# Editing a nanobody against L-threonylcarbamoyladenylate synthase

A glutamate stands at the end of a helix lined with isoleucine and leucine, just ahead of two glycines. It marks our site on L-threonylcarbamoyladenylate synthase from Chloroflexota.

Target sequence: MPLVADNPNNRSIASILLREGGVIAYPTDTVYGLGASVFNYSSISTMFVIKARSRDQAVPVLIASETQLGEVAIDISNDALKLAKAFWPGKLTLVMKRHPDLPSLITGGGDTVGVRLPDHPCPQALIQALGSPITGTSANRHNGQEPTSAQEVQKQLGNRLSLILDGGPSPSNLPSTIIDTTQTPPKVLRAGVLSIAEIRKVCDVTQSHAGGDE

Starting nanobody: EVQLVESGGGLVRAGGSLRLSCAASLRTPSIRILIMGWFRQDPGKEREFVAAIVVRSGSTSYPDSVKGRFTISKDNARNAVYLQMNNLKPEDTAVYYCAVFARNLETGFRPFYWGQGTQVTVSS

The two are predicted to dock like this:
């Protein structure tokens, strides 16, 4: 059984597993995340197989400090900096222009990357010990329910993972809010835990109709 | 798949030593062992990392609670890993689990395997 408690000792072995190309699940300030080292192509490719995710669908990247932002993104807009200052660490994913060194699987072959600095000690400790950003997609199979407990992760992804860090129930069943900062004004791509009303206190944003009838 | 069998547990007085052994049996040639290690667990508590060795590099890792007292080593020819535990303390009392992190070359997955555990009891 690949499920162990989220504590400093188990985080240290988890970071070693990530360095050796493992794919792990971990708690966040939103839902449980599925992590691979961002610059390890083999482990990212394996993560897509585990999740049954289309390779043309981008995955978000988690960082542990704003100094890592330049490793994954370039041409960062003033609006992105304002939103990061206001809401990071936190439940906000900012879409920015990709760094050229990112593997194409991370960006789905596109020019942008979603980045988040999570407000949770587990992914922060993993990234710091690894010395590299990790993927931050939800730890479910494609079209599965986004998991709020390690037991739900184990049920969906089970024996395909290297390790599950059990941090207990997540604080929310909603994922992060996603804002595209490559546009002026920035555009809401996904309404999540962080409300659009809170975001508008910092930065004017546009919203598209998200599909589906009202 | 990988099967793990631990041995070497037992009762020892505080300050004493024990050496745990674990043999890995590979059920298929598609499995490549990447890391061998040890975890421990008290009844009703959560399993904790104790030691790991990266097979290719020989690099070792320990939490502060055992650093300097415990030494992990391996025997590649036997697919075996050992834990030398010196200067044992009552708080080291636990079931010790062998663990293997592997790569399945056919699937690309990197599964983690556990042994059945061996009891270590340190009396004061």
């Amino acid at each position: 059984m690949p499920l162990v408690a989220d504590n400093p000792n188990n985080r240290s072995i988890a970071s070693i597993l990530l360095r050796e190309g493992g794919v792990i699940a971990y708690p966040t300030d939103t839902v449980y995340g599925l992590g691979a080292s961002v610059f390890n192509y083999s482990s990212i490719s394996t993560m897509f197989v585990i999740k049954a995710r289309s390779r043309d669908q981008a995955v978000p990247v988690l960082i542990a400090s704003e100094t890592q932002l330049g490793e994954v993104a370039i041409d960062i807009s003033n609006d992105a900096l304002k939103l990061a200052k206001a809401f990071w660490p936190g439940k906000l994913t900012l879409v920015m222009k990709r760094h050229p060194d990112l593997p194409s699987l991370i960006t789905g072959g596109g020019d942008t990357v979603g980045v988040r600095l999570p407000d949770h000690p587990c992914p922060q400790a993993l990234i710091q010990a690894l010395g590299s950003p990790i993927t931050g997609t939800s730890a479910n199979r494609h079209n599965g329910q986004e998991p709020t407990s390690a037991q739900e992760v184990q049920k969906q992804l089970g024996n395909r993972l290297s390790l599950i860090l059990d941090g207990g129930p997540s604080p929310s069943n909603l994922p992060s809010t996603i804002i595209d900062t490559t546009q002026t004004p920035p555009k809401v791509l996904r309404a999540g835990v962080l409300s659009i009303a809170e975001i508008r206190k910092v930065c004017d944003v546009t919203q598209s109709h998200a599909g589906g009838d009202e | 798949e990988v099967q793990l069998v631990e041995s070497g547990g037992g009762l020892v007085r505080a300050g004493g030593s024990l050496r745990l052994s674990c043999a890995a049996s590979l059920r298929t040639p598609s499995i490549r062992i990447l890391i061998m290690g040890w975890f421990r667990q008290d009844p009703g508590k959560e399993r904790e990392f104790v030691a790991a060795i990266v097979v290719r590099s020989g690099s070792t890792s320990y939490p502060d609670s055992v650093k300097g007292r415990f030494t992990i080593s391996k025997d590649n020819a036997r697919n075996a890993v050992y834990l030398q535990m010196n200067n044992l303390k009552p708080e080291d009392t636990a079931v010790y689990y062998c663990a293997v992190f592997a790569r399945n070359l056919e699937t690309g997955f990197r599964p983690f395997y556990w042994g059945q555990g061996t009891q270590v009891t340190v009396s004061s």

Nothing here is measured in a laboratory: every structure and every effect is a computed prediction. Numbering runs sequentially along each chain, without an antibody scheme.

In the starting design, Ile35 of CDR1 rests against the target's Ile16 and that glutamate, Glu20. From CDR3, Phe101 and Phe112 share target Leu17, Arg110 lies over target Gly21 and Gly22, and Phe109 reaches a second helix. Framework residues cover the target's N-terminal stretch.

All edits are in the nanobody. Each mutant is built from and compared with the reference, the best design so far, and its edits carry forward only if it becomes the new reference.

## Ile109 and Tyr111

What happens with isoleucine in place of Phe109 and tyrosine in place of Pro111? The predicted effect is strongly negative. The phenylalanine ring lies against target Thr46, Val49, Ile50 and Arg160, whereas isoleucine only grazes Thr46. Tyr111 brushes target Asn159 and Arg160, apparently offering little in return.

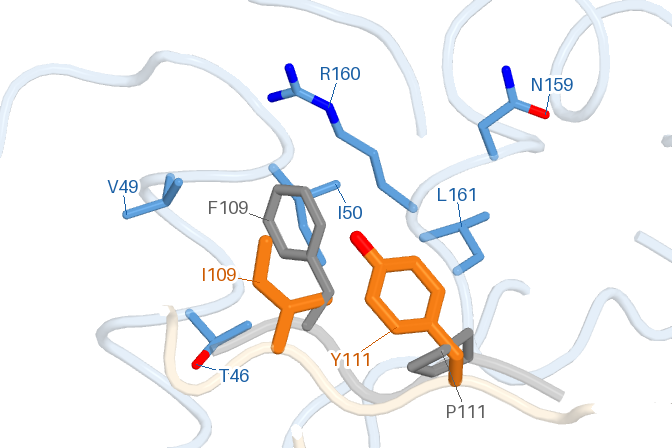
Isoleucine in place of Phe109 and tyrosine in place of Pro111, with old side chains gray, new ones orange and target residues, including Thr46 and Arg160, blue. Only one of the repeated predictions is pictured each time, with dashes for its possible hydrogen bonds; the discussion ignores those that don't recur across predictions.

## Tyr35 and Asn110

How does tyrosine in place of Ile35 fare alongside asparagine in place of Arg110? This mutant is expected to reduce affinity sharply. Arg110 hydrogen-bonds to the backbone of target Glu20 and Gly21, which asparagine may be too short to reach. The mutant cannot be placed reliably on the target, so its contacts are unknown.

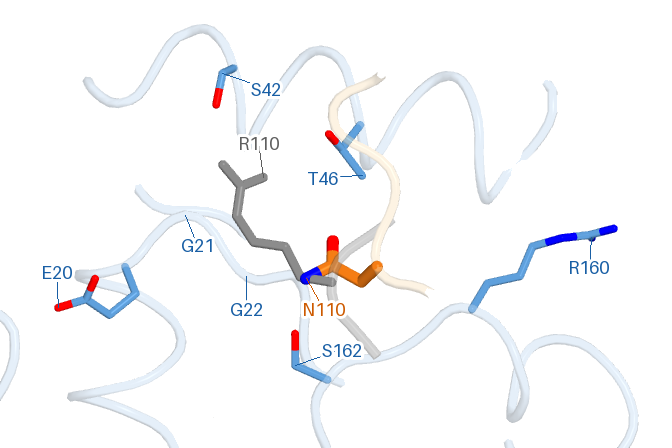
Asparagine in place of Arg110, with target Glu20, Gly21 and Ser162.

## Met61 and Asp108

What about methionine in place of Ser61 and aspartate in place of Gly108? The pair is predicted to be harmful. Yet methionine settles against target Ile13 and Ile16, and aspartate hydrogen-bonds to target Ser42 and Thr46, where the old residues made only glancing contact. Ile35 does lose target Glu20, but the contacts do not readily explain the result.

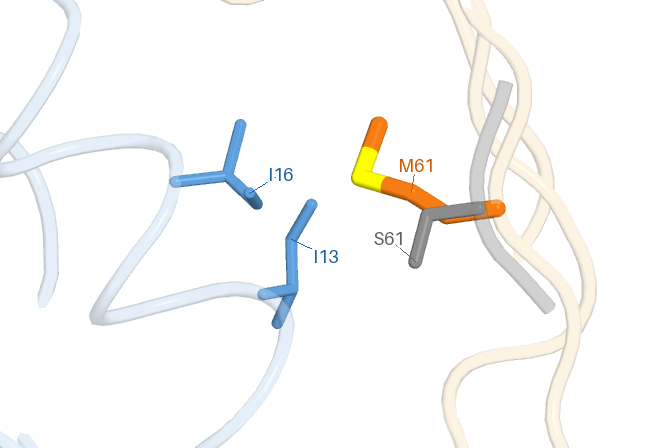
Methionine in place of Ser61, with target Ile13 and Ile16.

## Ala54 and Val109

What follows from alanine in place of Val54 and valine in place of Phe109? A large loss of affinity is predicted. Val109 gives up the target's second helix and only skims Arg160, while Ala54 loses a light touch on target Ile16 and Glu20. The missing ring is probably the greater cost.

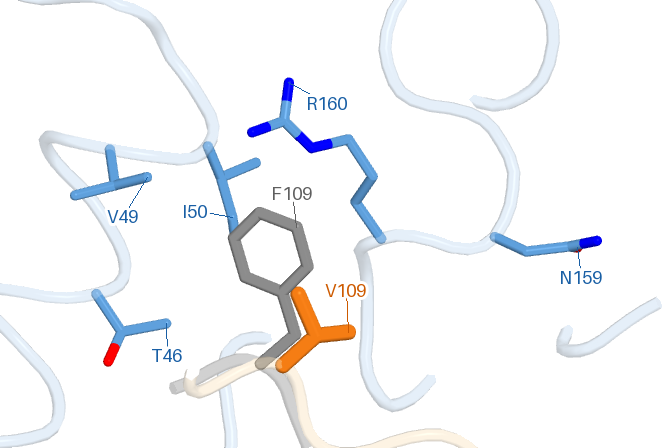
Valine in place of Phe109, with target Thr46, Ile50 and Arg160.

## Arg101 and Glu109

How does the site respond to arginine in place of Phe101 and glutamate in place of Phe109? The predicted effect is strongly negative, and no dependable binding arrangement emerges. In the reference, Phe101 covers target Leu17, Gly22 and Ser162. Both rings face partly nonpolar surfaces, where burying a charge is likely to be costly.

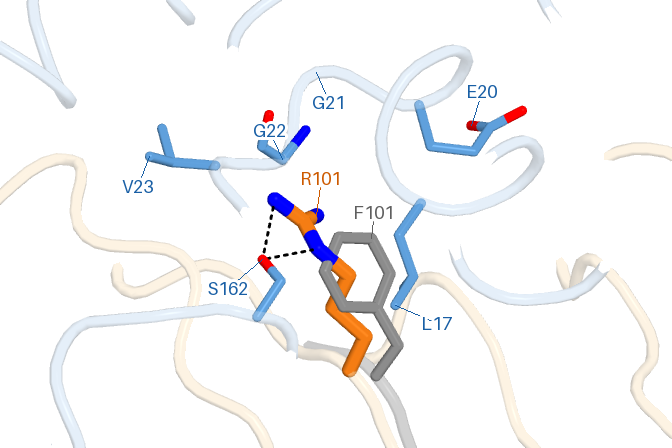
Arginine in place of Phe101, with target Leu17, Gly22 and Ser162.

## Ala105 and Ile109

What if alanine in place of Leu105 accompanies isoleucine in place of Phe109? This is expected to reduce affinity. Position 105 has no lasting target contact in either form, and isoleucine again keeps only a faint touch on target Thr46. Framework Glu46 picks up target Val4, apparently too little to compensate.

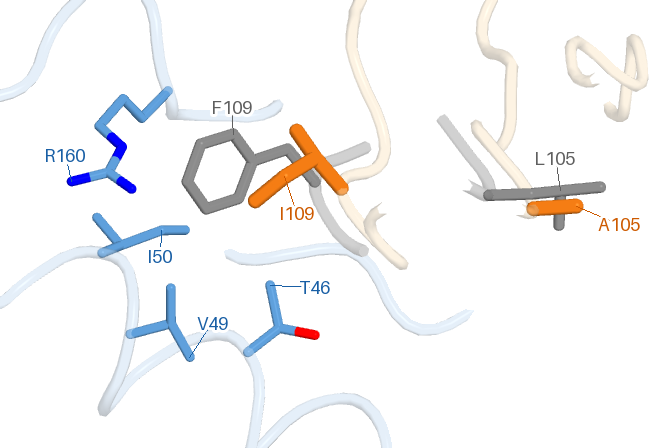
Isoleucine in place of Phe109 and alanine in place of Leu105, with target Thr46, Val49 and Ile50.

## Leu101 and Gln109

Where do leucine in place of Phe101 and glutamine in place of Phe109 lead? The predicted effect is negative. Leucine keeps target Leu17 but loses Gly22 and Ser162, and glutamine just brushes target Thr46 and Val49. New contacts elsewhere, including Ile35 against target Leu17, may soften the loss.

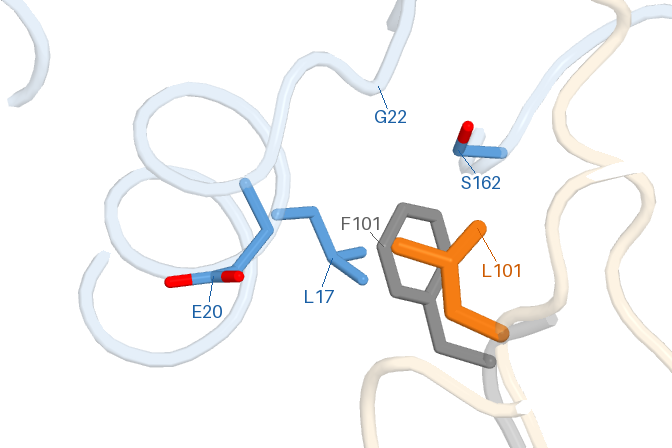
Leucine in place of Phe101, with target Leu17, Gly22 and Ser162.

## Pro35 and Val108

What comes of proline in place of Ile35 and valine in place of Gly108? They are predicted to be very harmful. Ile35 leans on the target's first helix and Gly108 grazes target Thr46, but the mutant's placement is too uncertain for comparison. Both edits restrict the backbone and might distort the loops.

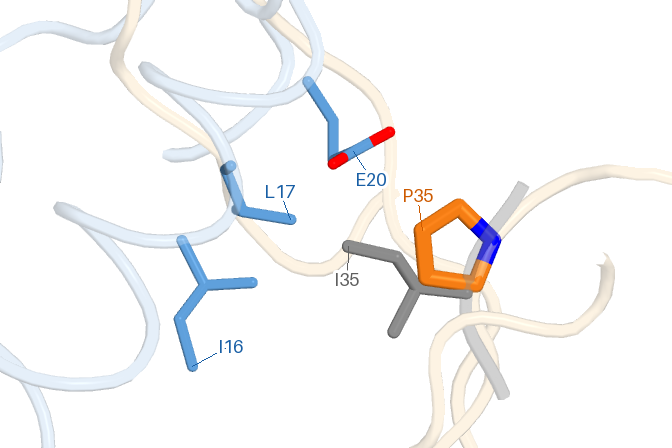
Proline in place of Ile35, overlaid on the reference's pose, with target Ile16, Leu17 and Glu20.

## Tyr35 and Tyr112

And tyrosine in place of both Ile35 and Phe112? Affinity is expected to fall steeply. Again there is no trustworthy model of the complex. A bulky ring near target Ile16 or a hydroxyl near target Leu17 could be responsible, and the two cannot be separated.

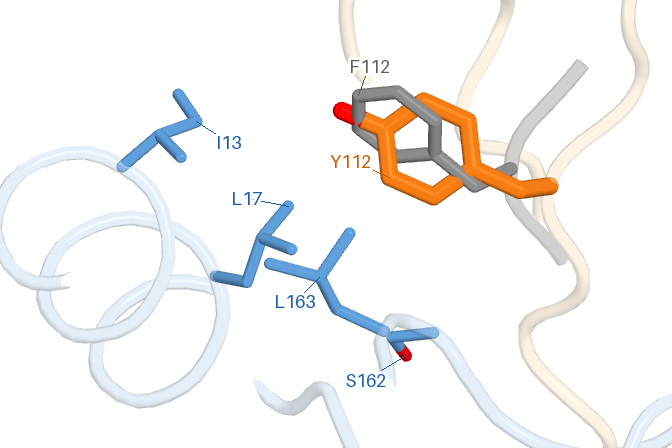
Tyrosine in place of Phe112, with target Ile13, Leu17 and Ser162.

## Tyr110 and Trp112

What do tyrosine in place of Arg110 and tryptophan in place of Phe112 bring? They are predicted to be harmless but no real gain, so the starting design remains the reference. Tryptophan keeps target Leu17, adds Pro2 and hydrogen-bonds to the Ser162 backbone. Tyrosine stays on target Gly21 and bonds to Ser42, but forfeits arginine's bonds to the target backbone. Gains and losses may cancel.

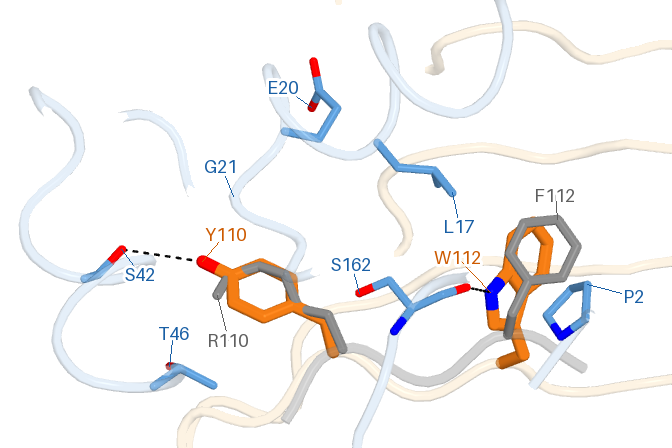
Tyrosine in place of Arg110 and tryptophan in place of Phe112, with target Pro2, Leu17, Gly21 and Ser162.

## Tyr108 and Tyr109

How does tyrosine in place of both Gly108 and Phe109 play out? The predicted effect is negative, and large. The Tyr108 backbone gains a hydrogen bond to target Thr46, but Tyr109 loses Thr46 and Val49, keeping Ile50 and Arg160. Its hydroxyl or its larger neighbour may push the ring aside.

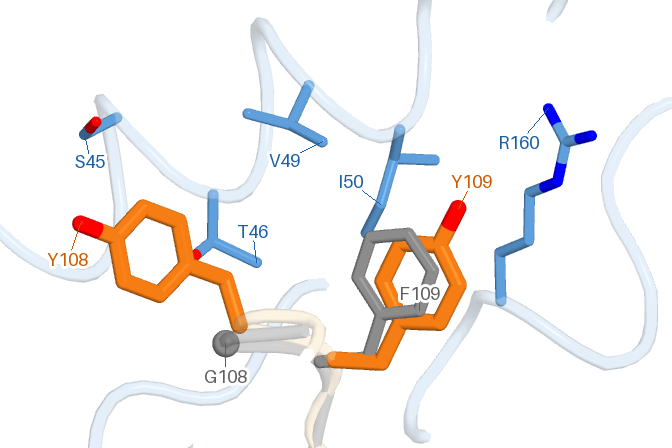
Tyrosine in place of Gly108 and Phe109, with target Thr46, Val49 and Ile50.

## Asp104 and Trp112

What happens with aspartate in place of Asn104 and tryptophan in place of Phe112? This mutant is expected to enhance affinity and becomes the reference. The larger ring again spans target Pro2 and Leu17 and bonds to the Ser162 backbone, which a phenylalanine side chain cannot do. Elsewhere, Asp64 gains a backbone hydrogen bond to target Asn9, while Phe49 and Arg110 each lose one. Position 104 makes no steady contact, so tryptophan is the more visible explanation, though aspartate may contribute indirectly.

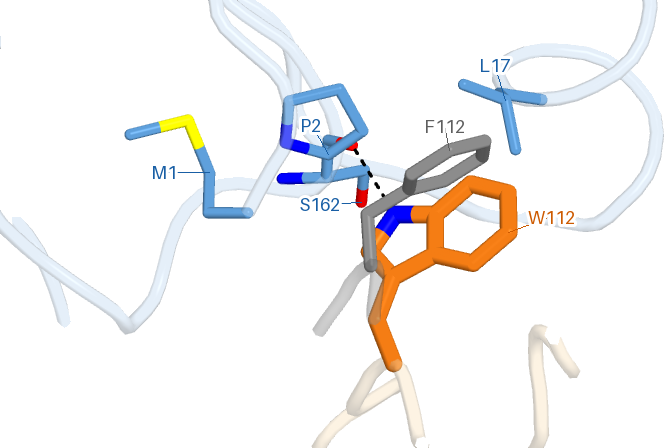
Tryptophan in place of Phe112, with target Pro2, Leu17 and Ser162.

## Met101 and Gln110

What about methionine in place of Phe101 and glutamine in place of Arg110? The pair is predicted to be very harmful. Methionine holds target Leu17 but not Ser162. Glutamine loses arginine's hydrogen bonds to target Glu20, Gly21 and Ser42, bonding only to Ser162 through its own backbone. Phe109 also slips off target Thr46, suggesting that the disturbance spreads along CDR3.

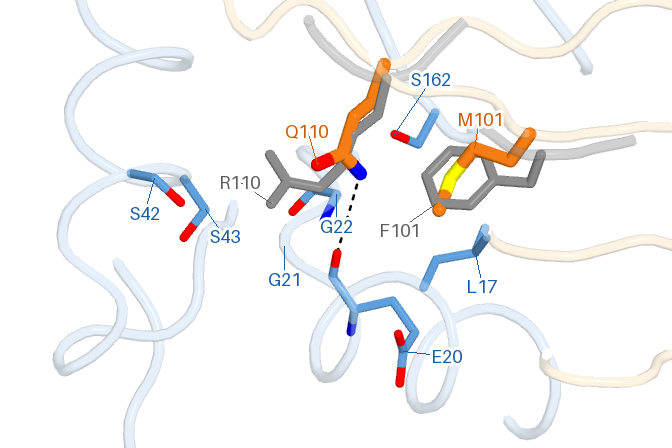
Glutamine in place of Arg110 and methionine in place of Phe101, with target Leu17, Gly21 and Ser162.

## Leu35 and Tyr110

How does leucine in place of Ile35 combine with tyrosine in place of Arg110? The predicted effect is positive, and both edits join the reference. Tyrosine trades arginine's hydrogen bonds for packing against target Gly21, Gly22 and Thr46; glycines, lacking side chains, can let a flat ring lie close. Leu35 touches the first helix only lightly, while neighbouring Leu34 takes over target Glu20. Tyr110 with Trp112 was neutral earlier, so Leu35 or Asp104 probably matters too.

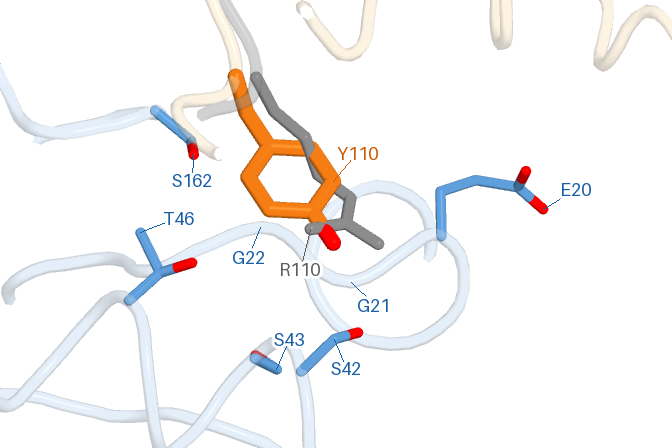
Tyrosine in place of Arg110, with target Gly21, Gly22 and Thr46.

## Gly54 and Tyr111

What follows from glycine in place of Val54 and tyrosine in place of Pro111? The mutant is expected to reduce affinity. Neither position changes its contacts, but the nanobody shifts. Leu35 moves onto target Ile16 and Leu17, while Phe39 loses target Pro2 and Gly108 its backbone bond to target Thr46. The original residues may help hold the loops in shape.

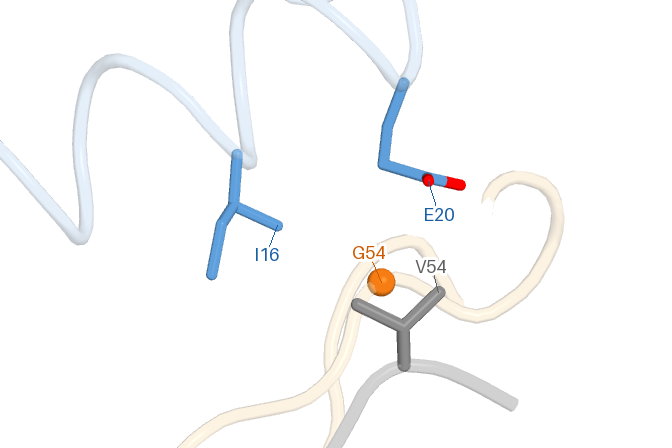
Glycine in place of Val54, with target Ile16 and Glu20.

## Leu101 and Trp109

What if leucine in place of Phe101 comes with tryptophan in place of Phe109? A strongly negative effect is predicted. Tryptophan leaves target Thr46, Val49 and Ile50 for Arg160, perhaps because it is too large for phenylalanine's seat. Leucine once more keeps only target Leu17.

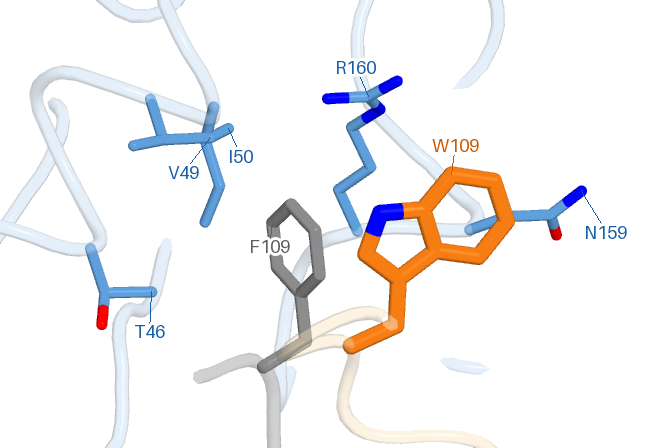
Tryptophan in place of Phe109, with target Val49, Ile50 and Arg160.

## Trp55 and Asn101

How do tryptophan in place of Val55 and asparagine in place of Phe101 fare? They are expected to reduce affinity greatly. Position 55 makes no stable contact either way. Small, polar asparagine retains target Ser162 but loses Leu17, and a new salt bridge from nanobody Arg56 to target Glu20 does not rescue the mutant.

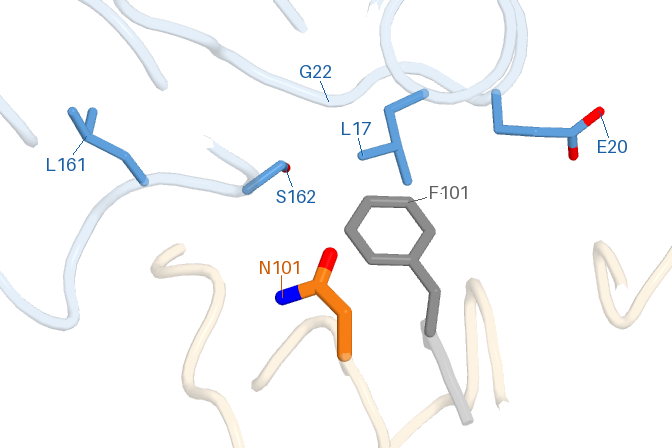
Asparagine in place of Phe101, with target Leu17, Glu20 and Ser162.

## Gly54 and Leu109

What comes of glycine in place of Val54 and leucine in place of Phe109? The combination is predicted to be very harmful. Position 54 still skims target Ile16 and Glu20, but leucine abandons target Thr46, Val49 and Ile50 and merely grazes Arg160. Being hydrophobic does not seem enough at position 109.

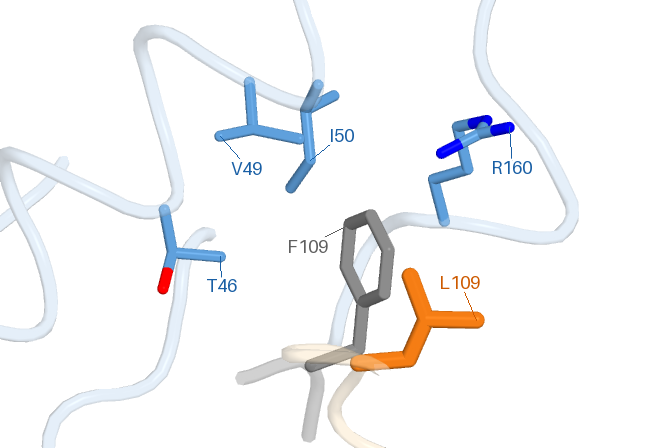
Leucine in place of Phe109, with target Thr46, Val49 and Ile50.

## What this target wants

The best design carries leucine in place of Ile35, aspartate in place of Asn104, tyrosine in place of Arg110 and tryptophan in place of Phe112. Its interface is modelled with confidence, and it is predicted to bind better than the start.

Final sequence: EVQLVESGGGLVRAGGSLRLSCAASLRTPSIRILLMGWFRQDPGKEREFVAAIVVRSGSTSYPDSVKGRFTISKDNARNAVYLQMNNLKPEDTAVYYCAVFARDLETGFYPWYWGQGTQVTVSS

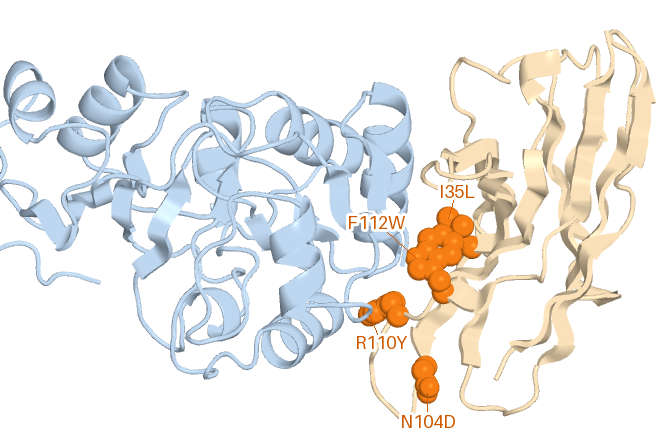
The whole final complex, with the target pale blue, the nanobody pale orange and side chains that differ from the start as orange spheres.

The predictions favor an aromatic CDR3. Phe109 fits target Thr46, Val49 and Ile50, and Phe101 bridges target Leu17 and Ser162. Every mutant replacing either does worse, although each carries a second edit. The favored combination adds Trp112, for packing on target Pro2 and Leu17 and a bond to the Ser162 backbone, and Tyr110 over the target's glycine pair. Around this core, Leu34 meets target Glu20, and framework Phe39, Phe49, Pro63 and Trp114 cover target Pro2, Asn9 and Ile13.

The predictions also favor keeping position 35 aliphatic and leaving Val54, Gly108 and Pro111 alone, again on evidence from paired edits. They argue against charged, polar or aliphatic replacements at 101 and 109, against larger rings at 109, and against trading the packing of those two phenylalanines for new polar contacts elsewhere.